The target is a DUF222 domain-containing protein from Mycobacteriales, possibly a single domain of it.

Target sequence: MNEIPAELRGDLRRLIESEELGESFFGAAAARSQDEARVKAWDALHRLEFQTNIGVRRFVETVGAGVTTTNRLAETAGTVGGTAMLLLPWRAQMTSVRLGTHRYLPAFRRLAAGFAGTEHQEFFDYVVAHELAIIDFTERTLFDERSPLDAVHRLLDRPVPQND

Starting binder: MKLEELRKILDNADNPESYVVAVVKLAIKKIRDKIFSEDGSSFSDEEAEKLFEKILDALLEFFEAVFDDDDEEEIQKALEKFLKALS

A model of the two together, with the target as the first chain:
């Protein structure tokens, strides 16, 4: 059924953009970072965005939203941003990711609330969780806490929820 | 870099990819030059933190306009807001 509430179409567009931008961003950072531990962190974030974006594409195809889940400009912004961000000190990189990720979170929470109780609930709960996992990673890193990637790895250990 | 120089760079861009690249480069330059302490451990001062958030807000609004294929007027409005945030 092609039934997305009108008030949620903008939020869905934000999700599509953020996942394409984020996948390219973390991929570029992983490819160009020269510190082995930092490469592993960027690669984990990249894999999480890639996995989540598969779910986003599947959702969009299922509901027939009429939007493209690939965007050359978002890919360019992510690649350039992820590469150029490496010119900043590490803590500034973490702060940038933390604040940028926080800006998308309200849209993702509105989507999860809008699809609560539907067949899509687990997917959108996963979408919120993945954004929170990225934020948790950056915060644990900034405050020198142990195991900063735990939340990311827990999500990577499970397949992206399907709407069946 | 002065706003007039930034504007000329963007005015010479002739496709959306060029705008995105220029805007990202300008944002990173401002962040590196003015916003974080030399070791990146903290903002250089409290006004720098507010400026960083303002720049990030404007950058994401610009991406929204460009990514959604908004008309040229909306893209221009978002670009002007971004340039103002850099000042």
């Amino acid at each position: 059924m092609n039934e997305i509430p009108a008030e949620l179409r903008g939020d869905l567009r934000r999700l599509i953009e953020s996942e394409e931008l984020g996948e390219s961003f973390f991929g570029a950072a992983a490819a160009r970072s020269q510190d082995e531990a930092r490469v592993k962190a960027w690669d984990a974030l990249h894999r999480l965005e890639f996995q989540t974006n598969i779910g986003v594409r599947r959702f969009v195809e299922t509901v027939g939203a009429g939007v493209t889940t690939t965007n050359r400009l978002a890919e360019t912004a992510g690649t350039v941003g992820g590469t150029a961000m490496l010119l900043l000190p590490w803590r500034a990189q973490m702060t940038s990711v933390r604040l940028g990720t926080h800006r998308y979170l309200p849209a993702f929470r509105r989507l999860a609330a809008g699809f609560a109780g539907t067949e899509h609930q687990e997917f959108f709960d996963y979408v919120v969780a993945h954004e929170l996992a990225i934020i948790d990673f950056t915060e644990r890193t900034l405050f020198d806490e142990r195991s900063p990637l735990d939340a990311v790895h827990r999500l990577l250990d499970r397949p992206v929820p399907q709407n069946d | 870099m002065k706003l007039e120089e930034l504007r000329k760079i963007l005015d010479n861009a002739d496709n959306p990819e060029s705008y995105v690249v220029a805007v990202v480069k300008l944002a990173i330059k401002k962040i590196r030059d003015k916003i974080f302490s030399e070791d990146g451990s903290s903002f250089s001062d409290e006004e720098a933190e507010k400026l960083f958030e303002k720049i990030l807000d404007a950058l994401l609004e610009f991406f929204e306009a460009v990514f959604d294929d908004d008309d040229e007027e909306e893209i221009q409005k978002a670009l002007e807001k971004f340039l103002k945030a850099l000042s």

All structures here are computed, and each change in binding reflects how a structure prediction model rates that variant's interface rather than any measurement.

Trial 1 makes three swaps in the starting binder, F36H, F43H and E64D, and predicted binding is weaker. Beforehand, F36 in the binder's second helix rests against target A92 and T95, loop residue F43 grazes T95, and E64 in the third helix forms a salt bridge with target R14. Histidine is more polar than phenylalanine, and aspartate keeps glutamate's charge but has less reach. Either change could matter, but the variant cannot be placed reliably on the target, and no swap can be singled out.

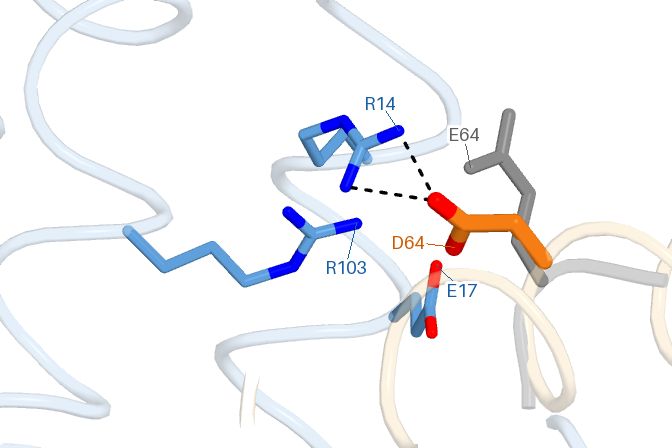
The E64D swap near target R14, E17 and R103, with the old side chain in gray, the new one in orange and target residues in blue. These views use one predicted model apiece and draw its polar contacts as dashes; only those that persist from model to model count as bonds in the text.

Trial 2 tries I31S alone, which is predicted to be severely damaging. The isoleucine, in the binder's second helix, makes a hydrophobic contact with target L88. With serine there, the model finds no convincing bound arrangement. A small polar side chain probably cannot cover the leucine, and it may also weaken the binder's own packing.

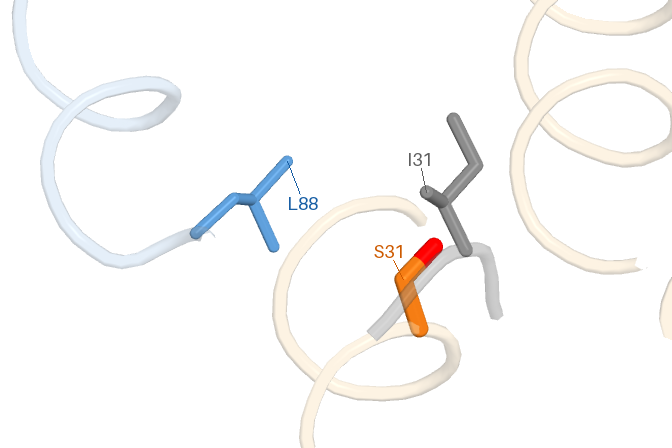
The I31S swap beside target L88.

Trial 3 combines V21I, V66L and F67N, giving a poorer predicted binder. Binder V21 only brushes target T76 and V80, while V66 touches L73. Binder F67 does much more: it lies against target E17, L21, L73, A74 and A77, and its backbone hydrogen-bonds to N71. The variant's position on the target is uncertain. Replacing that ring with a small amide is the likeliest cause, since the other swaps are conservative, but they are not tested separately.

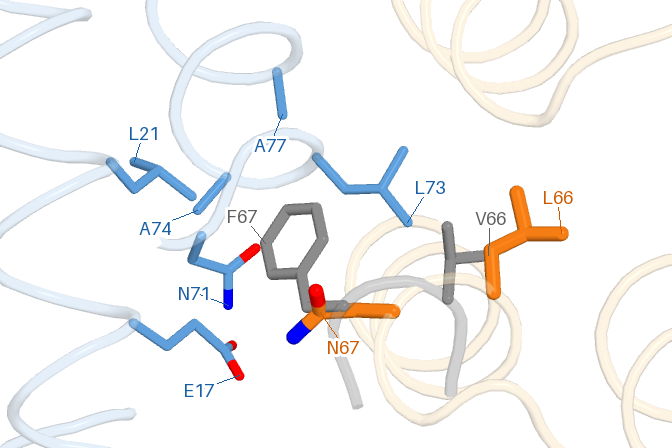
The F67N and V66L swaps with target E17, L21, N71, L73, A74 and A77.

Trial 4 introduces A48L in the binder's third helix, and the predicted effect is strongly positive. Alanine has no consistent contact with the target, whereas leucine reaches target A92. The rest of the binder adjusts: F36 lets go of target A92 and T95, E17 moves from packing against target R72 to T76, I28 gains target G81, and R32 hydrogen-bonds to the backbone of target L87. The longer nonpolar side chain seems to fill a gap and reseat the binder. This variant becomes the best design so far.

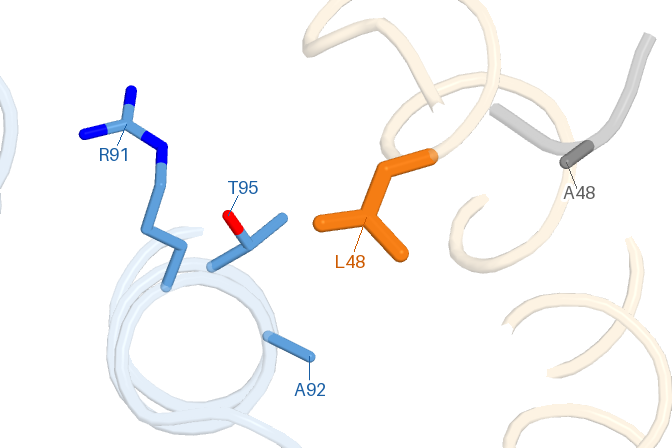
The A48L swap near target R91, A92 and T95, with the old binder laid onto the new pose.

Trial 5 adds I31V, R32V and L56E to that design, a combination predicted to be highly deleterious. Before the swaps, binder I31 and R32 both meet target L88, R32 also touches L87 and bonds to its backbone, and binder L56 lies against target L99 and R103. No dependable complex emerges afterward. Valine shortens both side chains around L88 and cannot supply arginine's hydrogen bond, while glutamate brings a charge next to L99. Any of these could contribute.

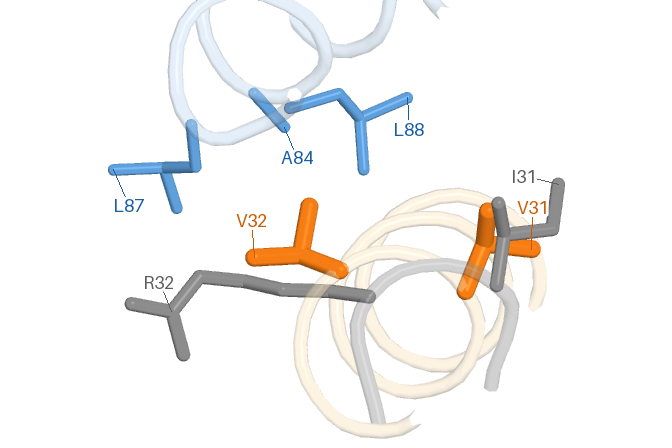
The R32V and I31V swaps near target A84, L87 and L88, with the variant laid onto the earlier design's pose.

In trial 6, I28V is predicted to be neutral. Isoleucine, in the binder's second helix, contacts target G81, A84, M85 and L88, and valine keeps all but G81. Elsewhere, binder V24 loses target A77 and binder F67 gains target L21. A slightly smaller branched side chain apparently covers this patch well enough, but with nothing gained overall, I28 stays.

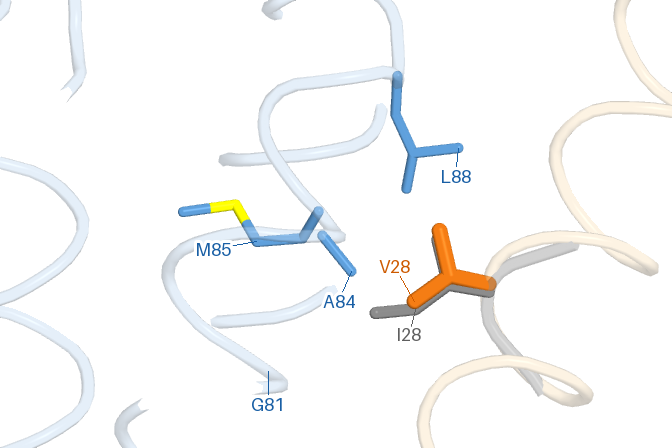
The I28V swap among target G81, A84, M85 and L88.

Trial 7 brings together N15D, K25L and D45N, and predicted binding is stronger. Binder position 15, in a loop, has no lasting target contact in either form. At position 25, leucine touches target V80 as lysine does, but is a more natural nonpolar partner. At position 45, in the third helix, aspartate's salt bridge to target R91 gives way to a hydrogen bond from asparagine, which also touches target L142 and bonds to its backbone. An amide can donate hydrogen bonds as well as accept them, which may explain this.

Nearby, binder L48 and the backbone of F43 also engage target R91, while binder F36 loses target P89. The credit cannot be divided among the swaps, and all three join A48L in the best design so far.

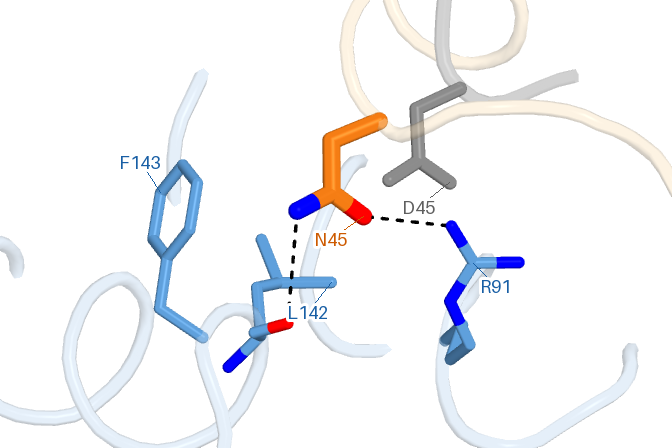
The D45N swap with target R91, L142 and F143.

Trial 8 tests S44T, with a neutral predicted effect. Both serine and threonine in this binder loop only skim target R91, so the extra methyl group appears to find nothing useful. S44 is retained.

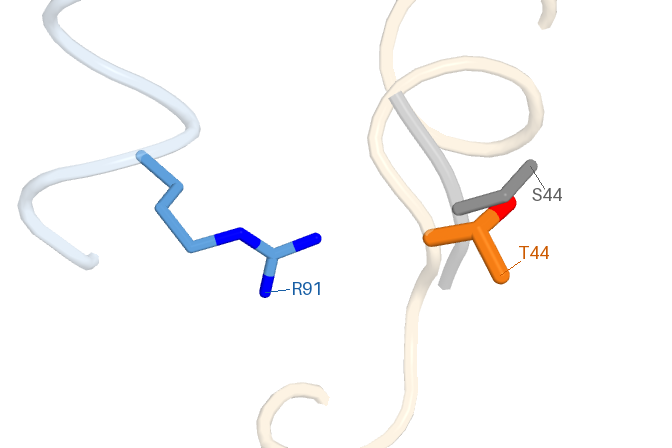
The S44T swap beside target R91.

Trial 9 makes the swap L56Y, which is predicted to be tolerated. In the best design so far, this third-helix leucine touches target L99. Tyrosine keeps that contact, extends over target S96 and G100, and hydrogen-bonds to S96. The wider footprint brings no advantage, for reasons the contacts do not reveal, and the swap is not kept.

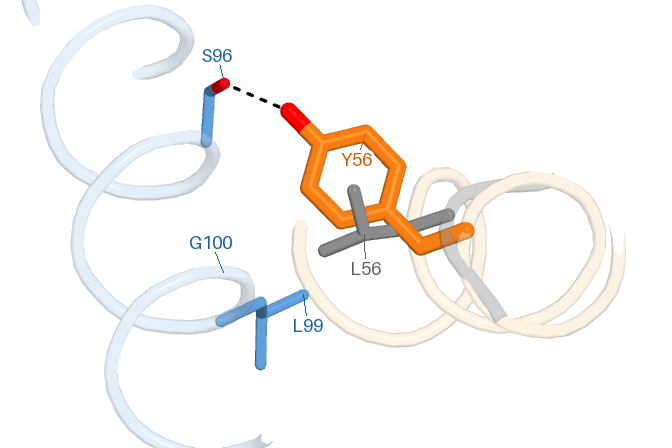
The L56Y swap with target S96, L99 and G100.

With F52Y in trial 10, predicted binding is essentially unchanged. Phenylalanine, in the binder's third helix, spans target L88, A92, T95, S96 and L99. Tyrosine hydrogen-bonds to S96 and the backbone of A92 but gives up packing against L88 and A92. Meanwhile, binder L48 loses target T95 and binder L56 gains target R103. The polar gains may simply offset the nonpolar losses, and F52 remains.

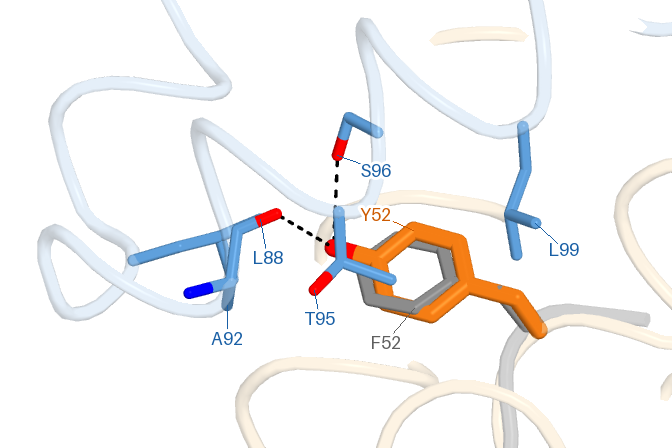
The F52Y swap among target L88, A92, T95, S96 and L99.

Trial 11 tries L56F, which is neither a better nor a poorer predicted binder. Like tyrosine, phenylalanine adds target S96 and G100 to leucine's contact with L99, and binder F36 regains target P89. A ring evidently fits here with or without a hydroxyl, but neither version improves on leucine, which stays.

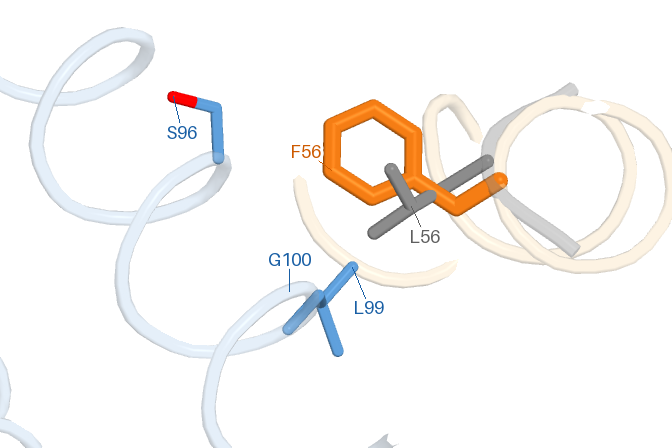
The L56F swap with target S96, L99 and G100.

Trial 12 introduces D68H in the binder's third helix and is predicted to be neutral. Aspartate touches target R13 but sits near the like charge of target E17. Histidine keeps R13 and both touches and hydrogen-bonds to E17. Binder V20 and L48 pick up target L73 and A92 respectively, but the backbone bond from binder F67 to target N71 disappears. That loss may cancel the relief from repulsion, and D68 is kept.

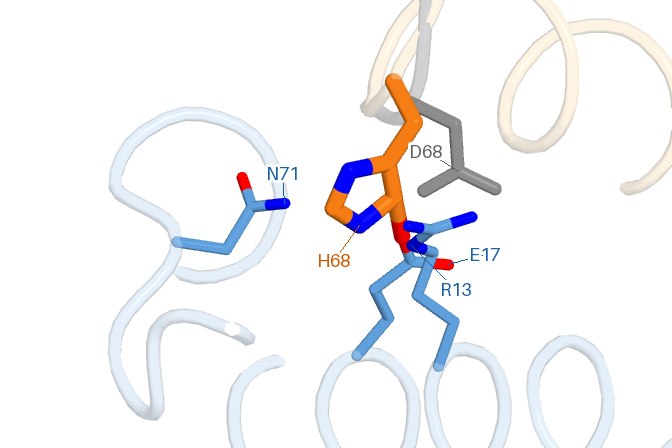
The D68H swap with target R13, E17 and N71.

In trial 13, L56Q leaves predicted binding about where it is. Glutamine preserves leucine's contact with target L99 and adds a hydrogen bond to the backbone of target S96. Aliphatic, aromatic and uncharged polar side chains thus perform alike here, perhaps because all of them reach L99. Leucine is carried forward.

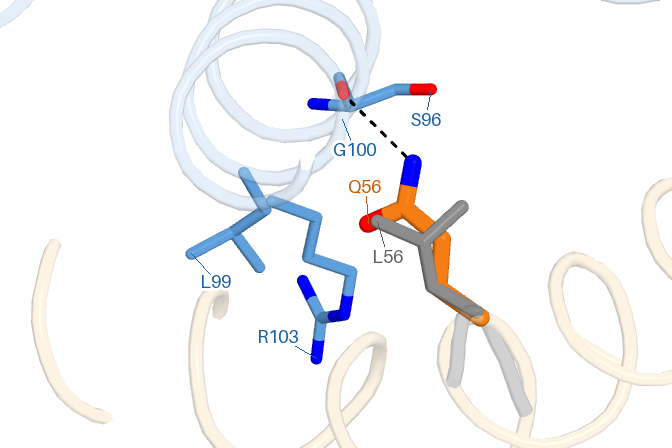
The L56Q swap near target S96, L99, G100 and R103.

Trial 14 combines P16G, F52V and E53F, and the set is predicted to be tolerated. At the start of the binder's second helix, glycine barely retains proline's contact with target L73. Valine at binder position 52 holds target T95, S96 and L99 but not L88 or A92. At position 53, a glutamate that skims target R103 becomes a phenylalanine lying against L99. Binder L56 also gains target S96, and binder E64 forms a salt bridge with R103. These additions may compensate for the smaller side chains, so F52V cannot be assumed harmless alone. None of the swaps is kept.

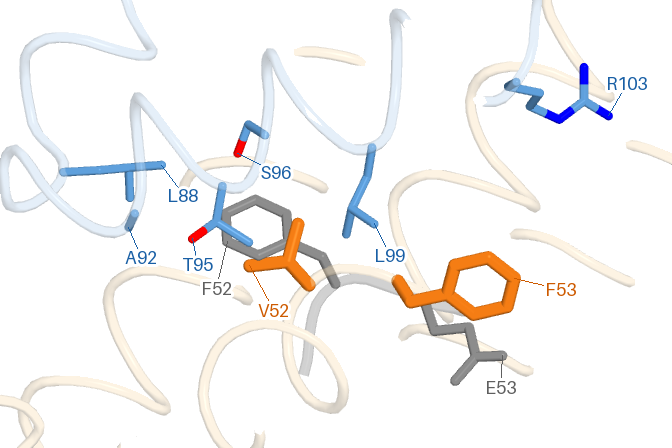
The F52V and E53F swaps with target L88, A92, T95, S96, L99 and R103.

Trial 15 makes the swap I9M in the binder's first helix, which is predicted to be beneficial. Neither side chain touches the target consistently, so the contacts do not explain the gain. Flexible methionine might alter how the binder's helices fit together, but that is conjecture. The swap is kept.

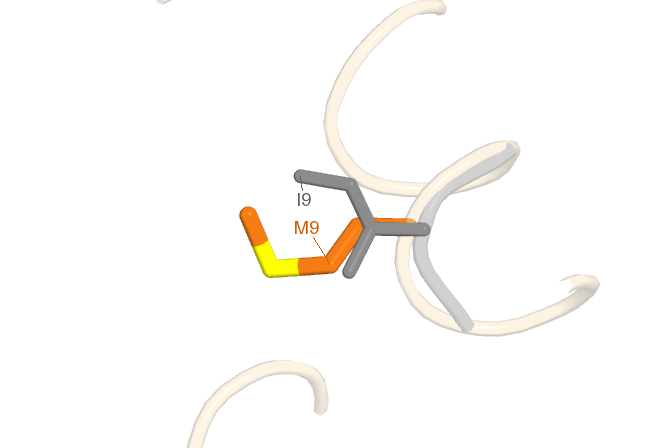
The I9M swap, with no target residue close enough to be drawn.

The best design overall carries I9M, N15D, K25L, D45N and A48L. It is a far better predicted binder than the starting design, and its interface is modelled with confidence.

Final binder: MKLEELRKMLDNADDPESYVVAVVLLAIKKIRDKIFSEDGSSFSNEELEKLFEKILDALLEFFEAVFDDDDEEEIQKALEKFLKALS

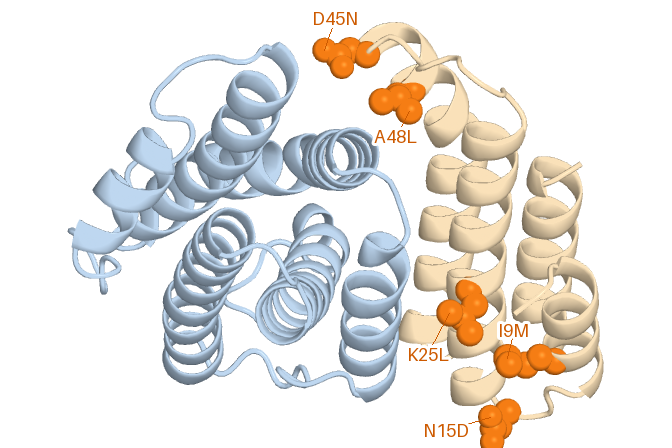
The whole final complex, with the target in pale blue, the binder in pale orange and side chains that differ from the start as orange spheres.

Against this target, the predictions favor a largely nonpolar face built from the binder's second and third helices. The clearest single-swap lessons are leucine rather than alanine at binder position 48, near target R91, A92 and T95, and isoleucine rather than serine at position 31, against target L88. Binder V24, L25 and I28 cover the target from A77 to L88, F52 spans L88 to L99, and F63 and F67 lie against L21 and A77.

Polar contacts complete the modelled interface. Binder R32 bonds to the backbone of target L87, and N45 bridges target R91 and L142. Binder E49, D57 and E64 pair with target R98, R103 and R14 respectively. Binder positions 28, 44, 52, 56 and 68 accept some variation, but extra contacts there bring no predicted gain.

The predictions argue most directly against a small polar residue at binder position 31. More tentatively, because these swaps appear only in groups, they caution against removing the rings of binder F67 or F36, shortening R32 or E64, or placing a negative charge at position 56.